# Nanobody design against a bdelloid rotifer U-box protein

This site poses a problem of mixed chemistry. Proline, isoleucine and tryptophan side chains lie among charged groups and exposed loop backbone, so a binder must cover greasy surface without stranding polar atoms. The target is a U-box domain-containing protein from Bdelloidea, and the binder is a nanobody. All structures and binding outcomes here are model predictions, not experimental findings.

Target sequence: MLAAFSGENLPTSITTRIPDALLCPITSDLFEDPVLAEDGHTYERQAIVQWIRQNGTSPITREPLHEKNLRTNYTIRKLVEELHLNNSLVS

Starting nanobody: QVQLQESGGGLVQPGGSLRLSCAASGSIARYNILGWYRQPPGKQREWVATIIGRSTTEYADSVKGRFAISRDNAKNTVYLQMNDLKPEDTAVYYCNAERGFTESWGQGTQVTVSS

Modelled complex:
């Protein structure tokens, strides 16, 4: 997946580190339902929906954000699924 | 909630540089979104820069290429390096830390760019 992981006999601690791109900026947790917002960032759906209802703007840039314009980030969802599958197969 | 205190502001000539510091009363390692904002005289507060996680940064167009945000979790400090300062950069600068659905703001530090 990443250049550092060639499929050889890597230490488990290296292969279990979660890339920052797979973590929600608001919760710092691994994505479950990643959505792309108008600011170009991906968030956990429930977190960004709650943030928008409270603030109306991006937590990063403060530009206006709208719930209706959130779209599932299928690429990130698939990457998280592949991470879970790879960790299960390795362990 | 962490408490934030900005420092490093002052009077500087156009073209000059300043480095702002934002010292936190507790660990900032748990804060994924850290930012700088400014309020120019007579205007609303506006966003300047944000660091997300370890190294992802975003900048307002007006400061891109001149300002750099960074964090040092060991020192519990967020920095804003400001280069090639212009009179329109004159403002009170505030730092902000966000975790989950809460945020903390500092008290601000004045930056004045004037001949």
């Amino acid at each position: 997946m990443l250049a550092a992981f060639s499929g050889e006999n890597l230490p488990t601690s290296i292969t279990t580190r979660i890339p920052d791109a797979l973590l929600c900026p608001i919760t710092s947790d691994l994505f479950e339902d990643p959505v792309l917002a108008e600011d170009g960032h991906t968030y956990e759906r429930q977190a960004i929906v709650q943030w928008i209802r409270q603030n109306g703007t991006s937590p990063i840039t403060r530009e206006p954000l709208h719930e209706k314009n959130l779209r599932t980030n299928y690429t990130i969802r698939k990457l998280v699924e592949e991470l879970h599958l790879n960790n299960s197969l390795v362990s | 909630q962490v408490q934030l205190q900005e420092s490093g502001g002052g009077l500087v000539q156009p073209g000059g540089s300043l480095r702002l510091s934002c010292a936190a009363s507790g660990s900032i390692a748990r804060y994924n979104i850290l930012g700088w904002y400014r309020q120019p005289p007579g205007k609303q507060r506006e966003w300047v820069a944000t660091i997300i996680g370890r190294s992802t940064t975003e900048y307002a167009d007006s400061v891109k290429g001149r300002f750099a945000i960074s964090r040092d979790n060991a020192k519990n400090t967020v920095y804003l390096q400001m280069n090639d300062l212009k009179p329109e950069d004159t403002a009170v600068y505030y730092c902000n830390a966000e975790r989950g659905f809460t945020e903390s703001w500092g008290q601000g530090t004045q930056v004045t760019v004037s001949s």

Numbering is sequential along each chain, rather than by an antibody scheme. Edits always refer to the nanobody, and each trial builds on the best design so far, initially the starting sequence.

## Trial 1: I33V/T50V

I33 in CDR1 packs against target P25, while T50 in CDR2 touches target I60 and hydrogen-bonds to its backbone. With I33V/T50V, predicted binding deteriorates sharply. No reliable binding pose emerges. Valine shortens one side chain and removes the other's hydroxyl, and either change might loosen the fit.

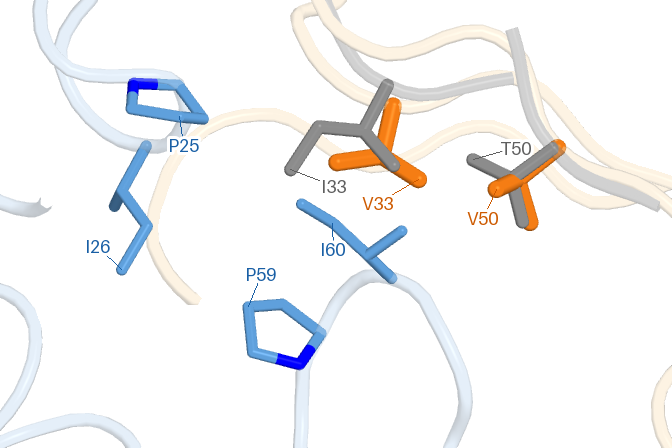
I33V/T50V overlaid on the earlier pose near target P25 and I60, with old side chains gray, new ones orange and target residues blue. Throughout, dashed lines are the polar contacts of just the one model drawn; the discussion ignores those that don't recur across predictions.

## Trial 2: E58Q/E98D

E58 in CDR2 hydrogen-bonds to target H41 and touches I60. E98 in CDR3 lies against target W51 and P59 and forms a salt bridge with R62. The predicted verdict is greatly reduced binding. The complex is too uncertain to read, though aspartate may be too short to cover W51.

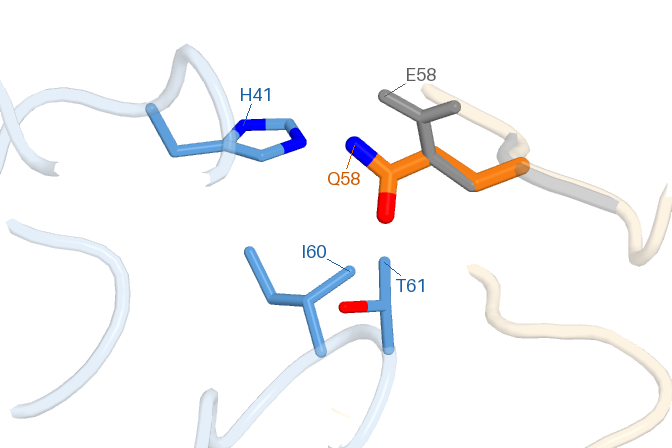
E58Q overlaid on the earlier pose near target H41, I60 and T61.

## Trial 3: T50L/I52Y/R54P

In CDR2, T50 meets target I60, I52 packs against target P25 and I60, and R54 pairs with target D20 near the like-charged R17. If tested, this variant should come out far behind the best design so far. Its placement is unresolved. Added bulk and proline's backbone constraint could both disturb the loop.

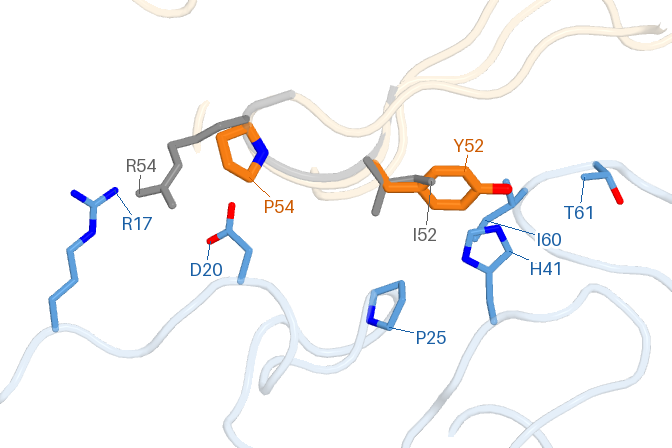
I52Y/R54P overlaid on the earlier pose near target R17, D20, P25 and I60.

## Trial 4: R54Y/E98D

R54 and E98 form salt bridges with target D20 and R62, respectively. Judged against the best design so far, this variant's predicted hold is much looser. It finds no convincing pose. E98D has now appeared in two poor variants, which casts suspicion on it without isolating it.

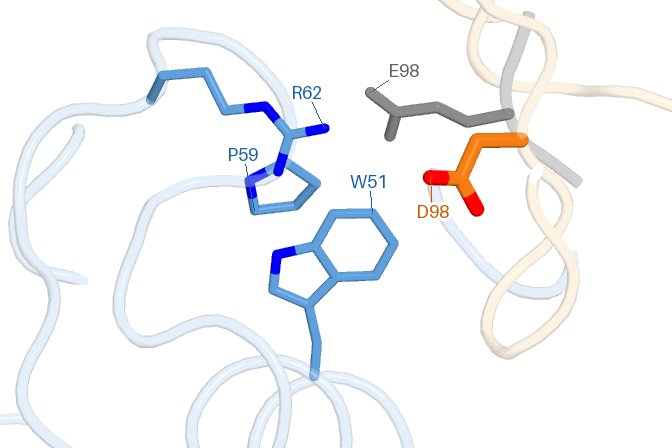
E98D near target W51, P59 and R62.

## Trial 5: N32Y/E58M

N32 in CDR1 hydrogen-bonds to the backbone of target P25, and E58 to target H41. In the model, N32Y/E58M seems strongly unfavorable to binding. No dependable pose results. Tyrosine may be too bulky to approach the backbone as asparagine does, but methionine's share is unknown.

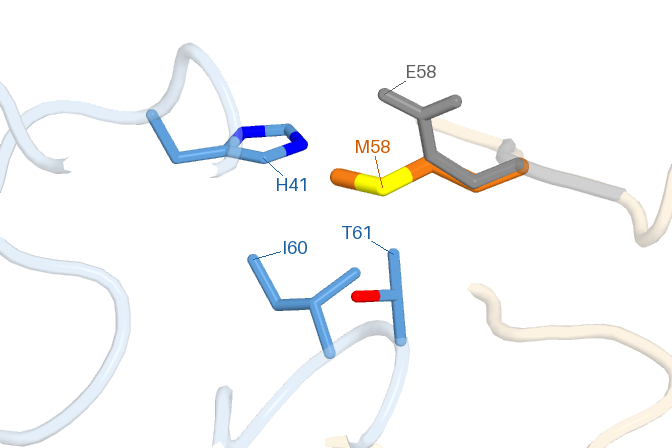
E58M overlaid on the earlier pose near target H41, I60 and T61.

## Trial 6: F101Y/E103Y

In CDR3, F101 packs against target I26, A47, Q50 and W51, and E103 pairs with target R62. So edited, the nanobody is expected to bind much less strongly.

Y101 keeps the same neighbors, while Y103 touches target W51 and hydrogen-bonds to R62. However, both E98 and position 103 lose their salt bridges to R62, and the backbone hydrogen bond between nanobody G100 and target I26 disappears. The added aromatic packing apparently cannot repay these losses.

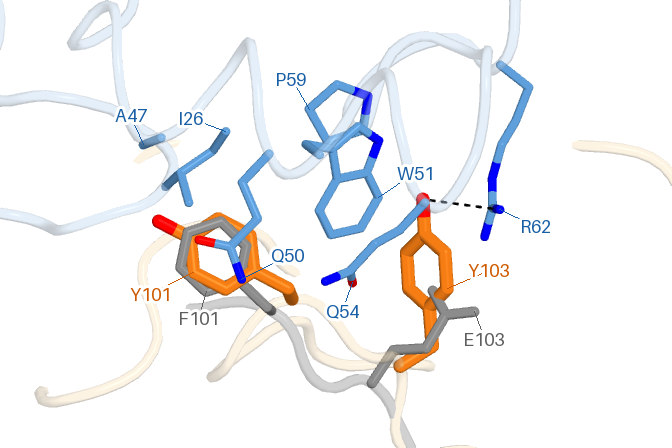
F101Y/E103Y near target I26, A47, Q50, W51 and R62.

## Trial 7: E98L/F101Y/E103R

E98 and E103 both pair with target R62, and F101 covers the patch around target W51. With these edits, predicted binding falls steeply. The pose is uncertain. Removing both acids and adding arginine plausibly turns attraction to R62 into repulsion.

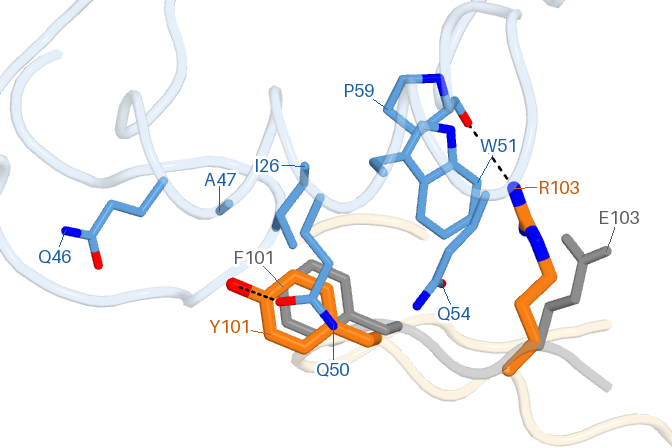
F101Y/E103R near target I26, A47, Q50 and W51.

## Trial 8: N96I/R99E

These CDR3 residues are peripheral: N96 grazes target R62, and R99 grazes target I26. The computed verdict is reduced binding. I96 remains marginal, E99 makes no lasting contact, and nanobody G100 loses its backbone bond to I26. Residues with little direct contact may still shape the loop.

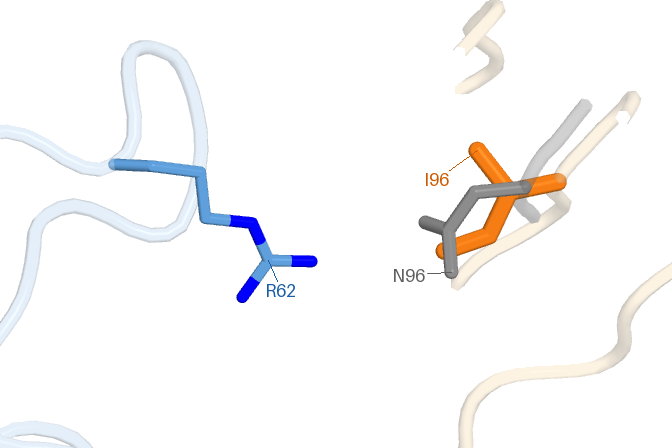
N96I near target R62.

## Trial 9: R54N/E58Y

R54 pairs with target D20, while E58 contacts target H41 and I60. This variant is predicted to finish well behind the best design so far, by a large margin. It has no trustworthy pose, so the cause stays open, though tyrosine could be crowded beside H41.

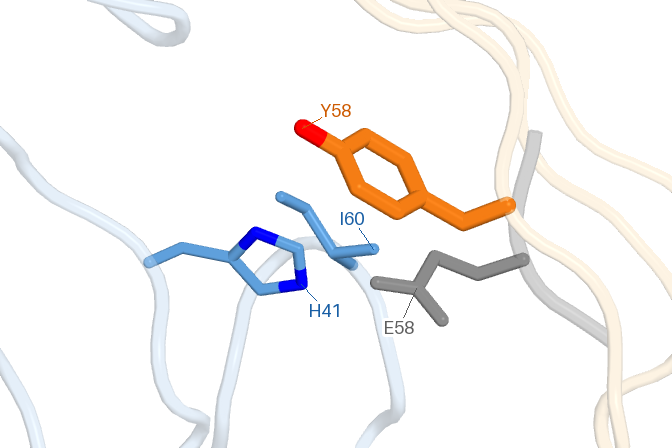
E58Y near target H41 and I60.

## Trial 10: I52T/F101V

I52 covers target P25 and I60, and F101 spans target I26, A47, Q50 and W51. The variant's modelled grip is far looser. No clear binding arrangement appears. Both replacements are smaller, probably stripping nonpolar contact from two patches at once.

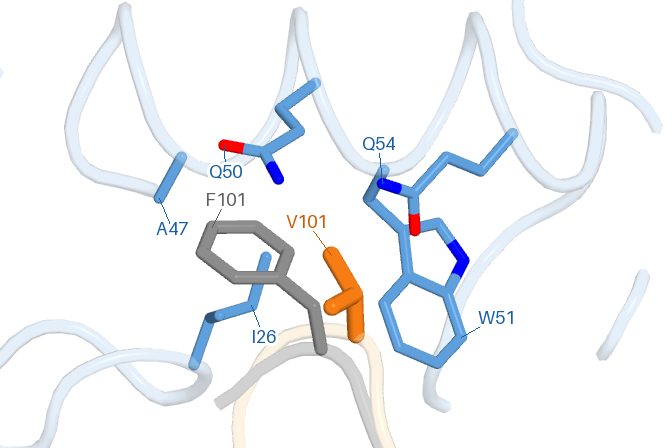
F101V overlaid on the earlier pose near target I26, A47, Q50 and W51.

## Trial 11: R30S/E98L

R30 in CDR1 has no persistent target contact. E98 touches target W51 and P59 and pairs with R62. Together, the edits appear favorable to predicted binding, and both are carried forward.

S30 also stays clear of the target. L98 packs against W51, while nanobody E103 keeps its salt bridge to R62 and gains contact with W51. Leucine plausibly suits the tryptophan ring provided another acid serves R62, which was not so in trial 7. R30S may also contribute.

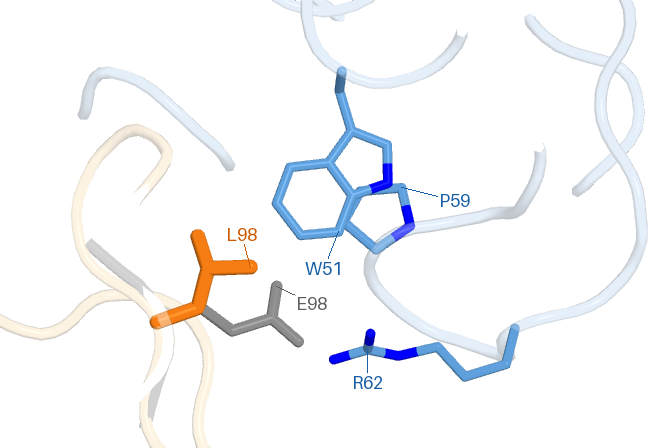
E98L near target W51, P59 and R62.

## Trial 12: F101K/E103M

F101 covers the patch around target W51, while E103 touches W51 and pairs with target R62. With these edits, the nanobody is predicted to bind far more weakly.

K101 only brushes target Q50. M103 keeps the W51 contact but cannot form a salt bridge, and nanobody N96 loses a hydrogen bond to R62. Both hydrophobic coverage and charge pairing seem to suffer.

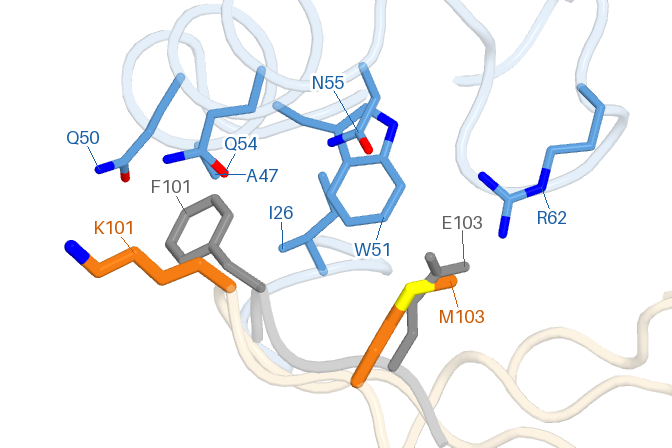
F101K/E103M near target I26, Q50, W51 and R62.

## Trial 13: T50E/R54K/G100R

T50 contacts target I60, R54 lies against target R17 and pairs with D20, and G100 bonds backbone to backbone with target I26. Here, computed binding deteriorates badly. The pose is indeterminate. Glutamate puts charge beside a greasy side chain, and replacing glycine may restrict CDR3.

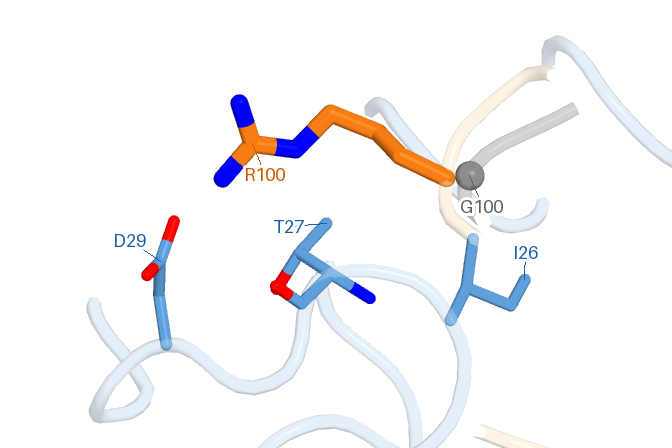
G100R overlaid on the earlier pose near target I26, T27 and D29.

## Trial 14: I52F/R54D

I52 packs against target P25 and I60, and R54 sits by target R17 and D20. The predicted verdict is essentially unchanged binding, and neither edit is kept.

F52 trades P25 for target H41, while D54 faces the like-charged D20. Hydrogen bonding to the backbone of I60 shifts from nanobody W47 and T50 to Y37. The contacts do not explain why reversing the charge is tolerated, but the R54 salt bridge looks dispensable in this pairing.

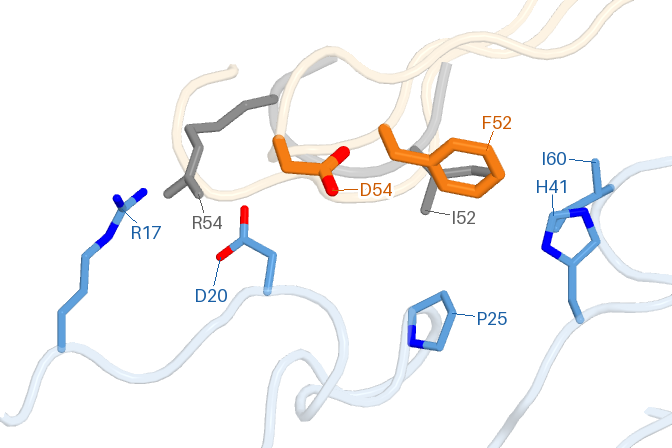
I52F/R54D near target R17, D20, P25, H41 and I60.

## Trial 15: I52M/E103W

I52 rests on target P25 and I60, while E103 contacts target W51 and R62. If tested, the variant should trail the best design so far by a wide margin.

M52 keeps its neighbors and adds target H41, and W103 packs against W51. Nanobody N32 switches its hydrogen bond from P25 to target S28. R62 loses both its salt bridge and its bond to nanobody N96, a likely cost shared with trial 12.

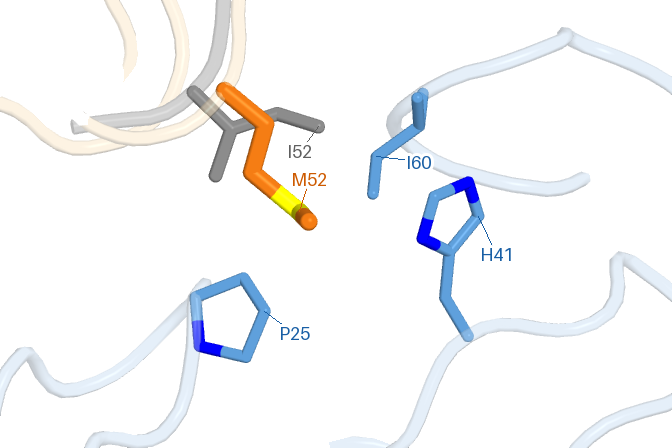
I52M near target P25, H41 and I60.

## Trial 16: I33L/F101L

I33 touches target P25, and F101 contacts target I26, A47, Q50 and W51. Compared with the best design so far, the predicted hold is firmer, and both edits are carried forward.

L33 reaches both P25 and target I60, whereas L101 retains only Q50 and W51. Nanobody S30 and N32 gain backbone hydrogen bonds to target S28, while the bonds from N32 to P25 and from nanobody W47 and T50 to I60 vanish. Broader packing at 33 may outweigh these losses, though neither edit is tested alone.

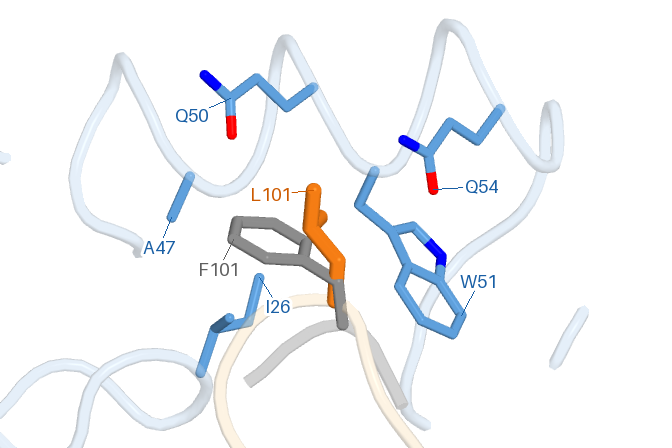
F101L near target I26, A47, Q50 and W51.

## Trial 17: G53N/E58S/L101F

G53 in CDR2 barely reaches target D20, E58 lies against target H41, and L101 touches target Q50 and W51. The combination seems favorable to binding in the model, and all three edits are kept.

N53 packs against D20 and hydrogen-bonds to target S28 and the backbone of L23. S58 only skims H41, while the restored F101 regains target I26 and A47. Nanobody S55 gains a backbone bond to D20, and N32 bonds to the backbone of target P25 and I26. The previous trial's bonds to S28 are lost, as is one from nanobody Y37 to target P59. The new polar network and fuller packing probably both help.

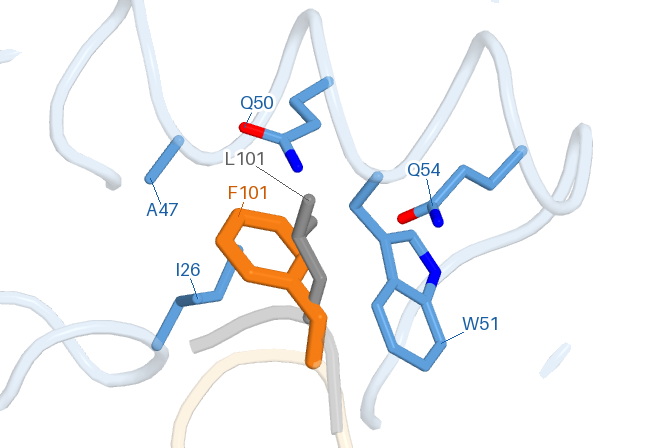
L101F near target I26, A47, Q50 and W51.

## The resulting design and what the target wants

The best design overall carries R30S/I33L/G53N/E58S/E98L. It is predicted to bind far better than the start, with a confidently modelled interface.

Final nanobody: QVQLQESGGGLVQPGGSLRLSCAASGSIASYNLLGWYRQPPGKQREWVATIINRSTTSYADSVKGRFAISRDNAKNTVYLQMNDLKPEDTAVYYCNALRGFTESWGQGTQVTVSS

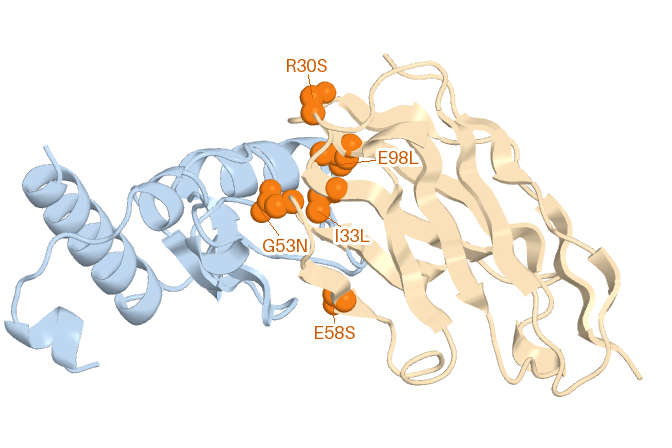
The whole final complex, with the target pale blue, the nanobody pale orange and side chains that differ from the start as orange spheres.

The predictions favor nonpolar cover on two patches. Nanobody L33, I52, T50 and framework W47 surround the target's P25 and I60 patch, while L98 and F101 cover target W51, with F101 extending to I26, A47 and Q50.

Around these patches, they favor well-placed polar groups. Target R62 takes an acid at nanobody position 103, supported by hydrogen bonds from Y37 and N96. Compact N32, N53 and G100 bond to the target's loop backbone, and nanobody residues 53 to 56 gather around target D20.

The predictions argue against removing the acid at 103, replacing T50, or putting tyrosine, valine or lysine at 101. Because edits always came in combination, these warnings are inferences. Preserving every salt bridge appears unnecessary: with E103 in place, the model favors a design that gives up the one at 98.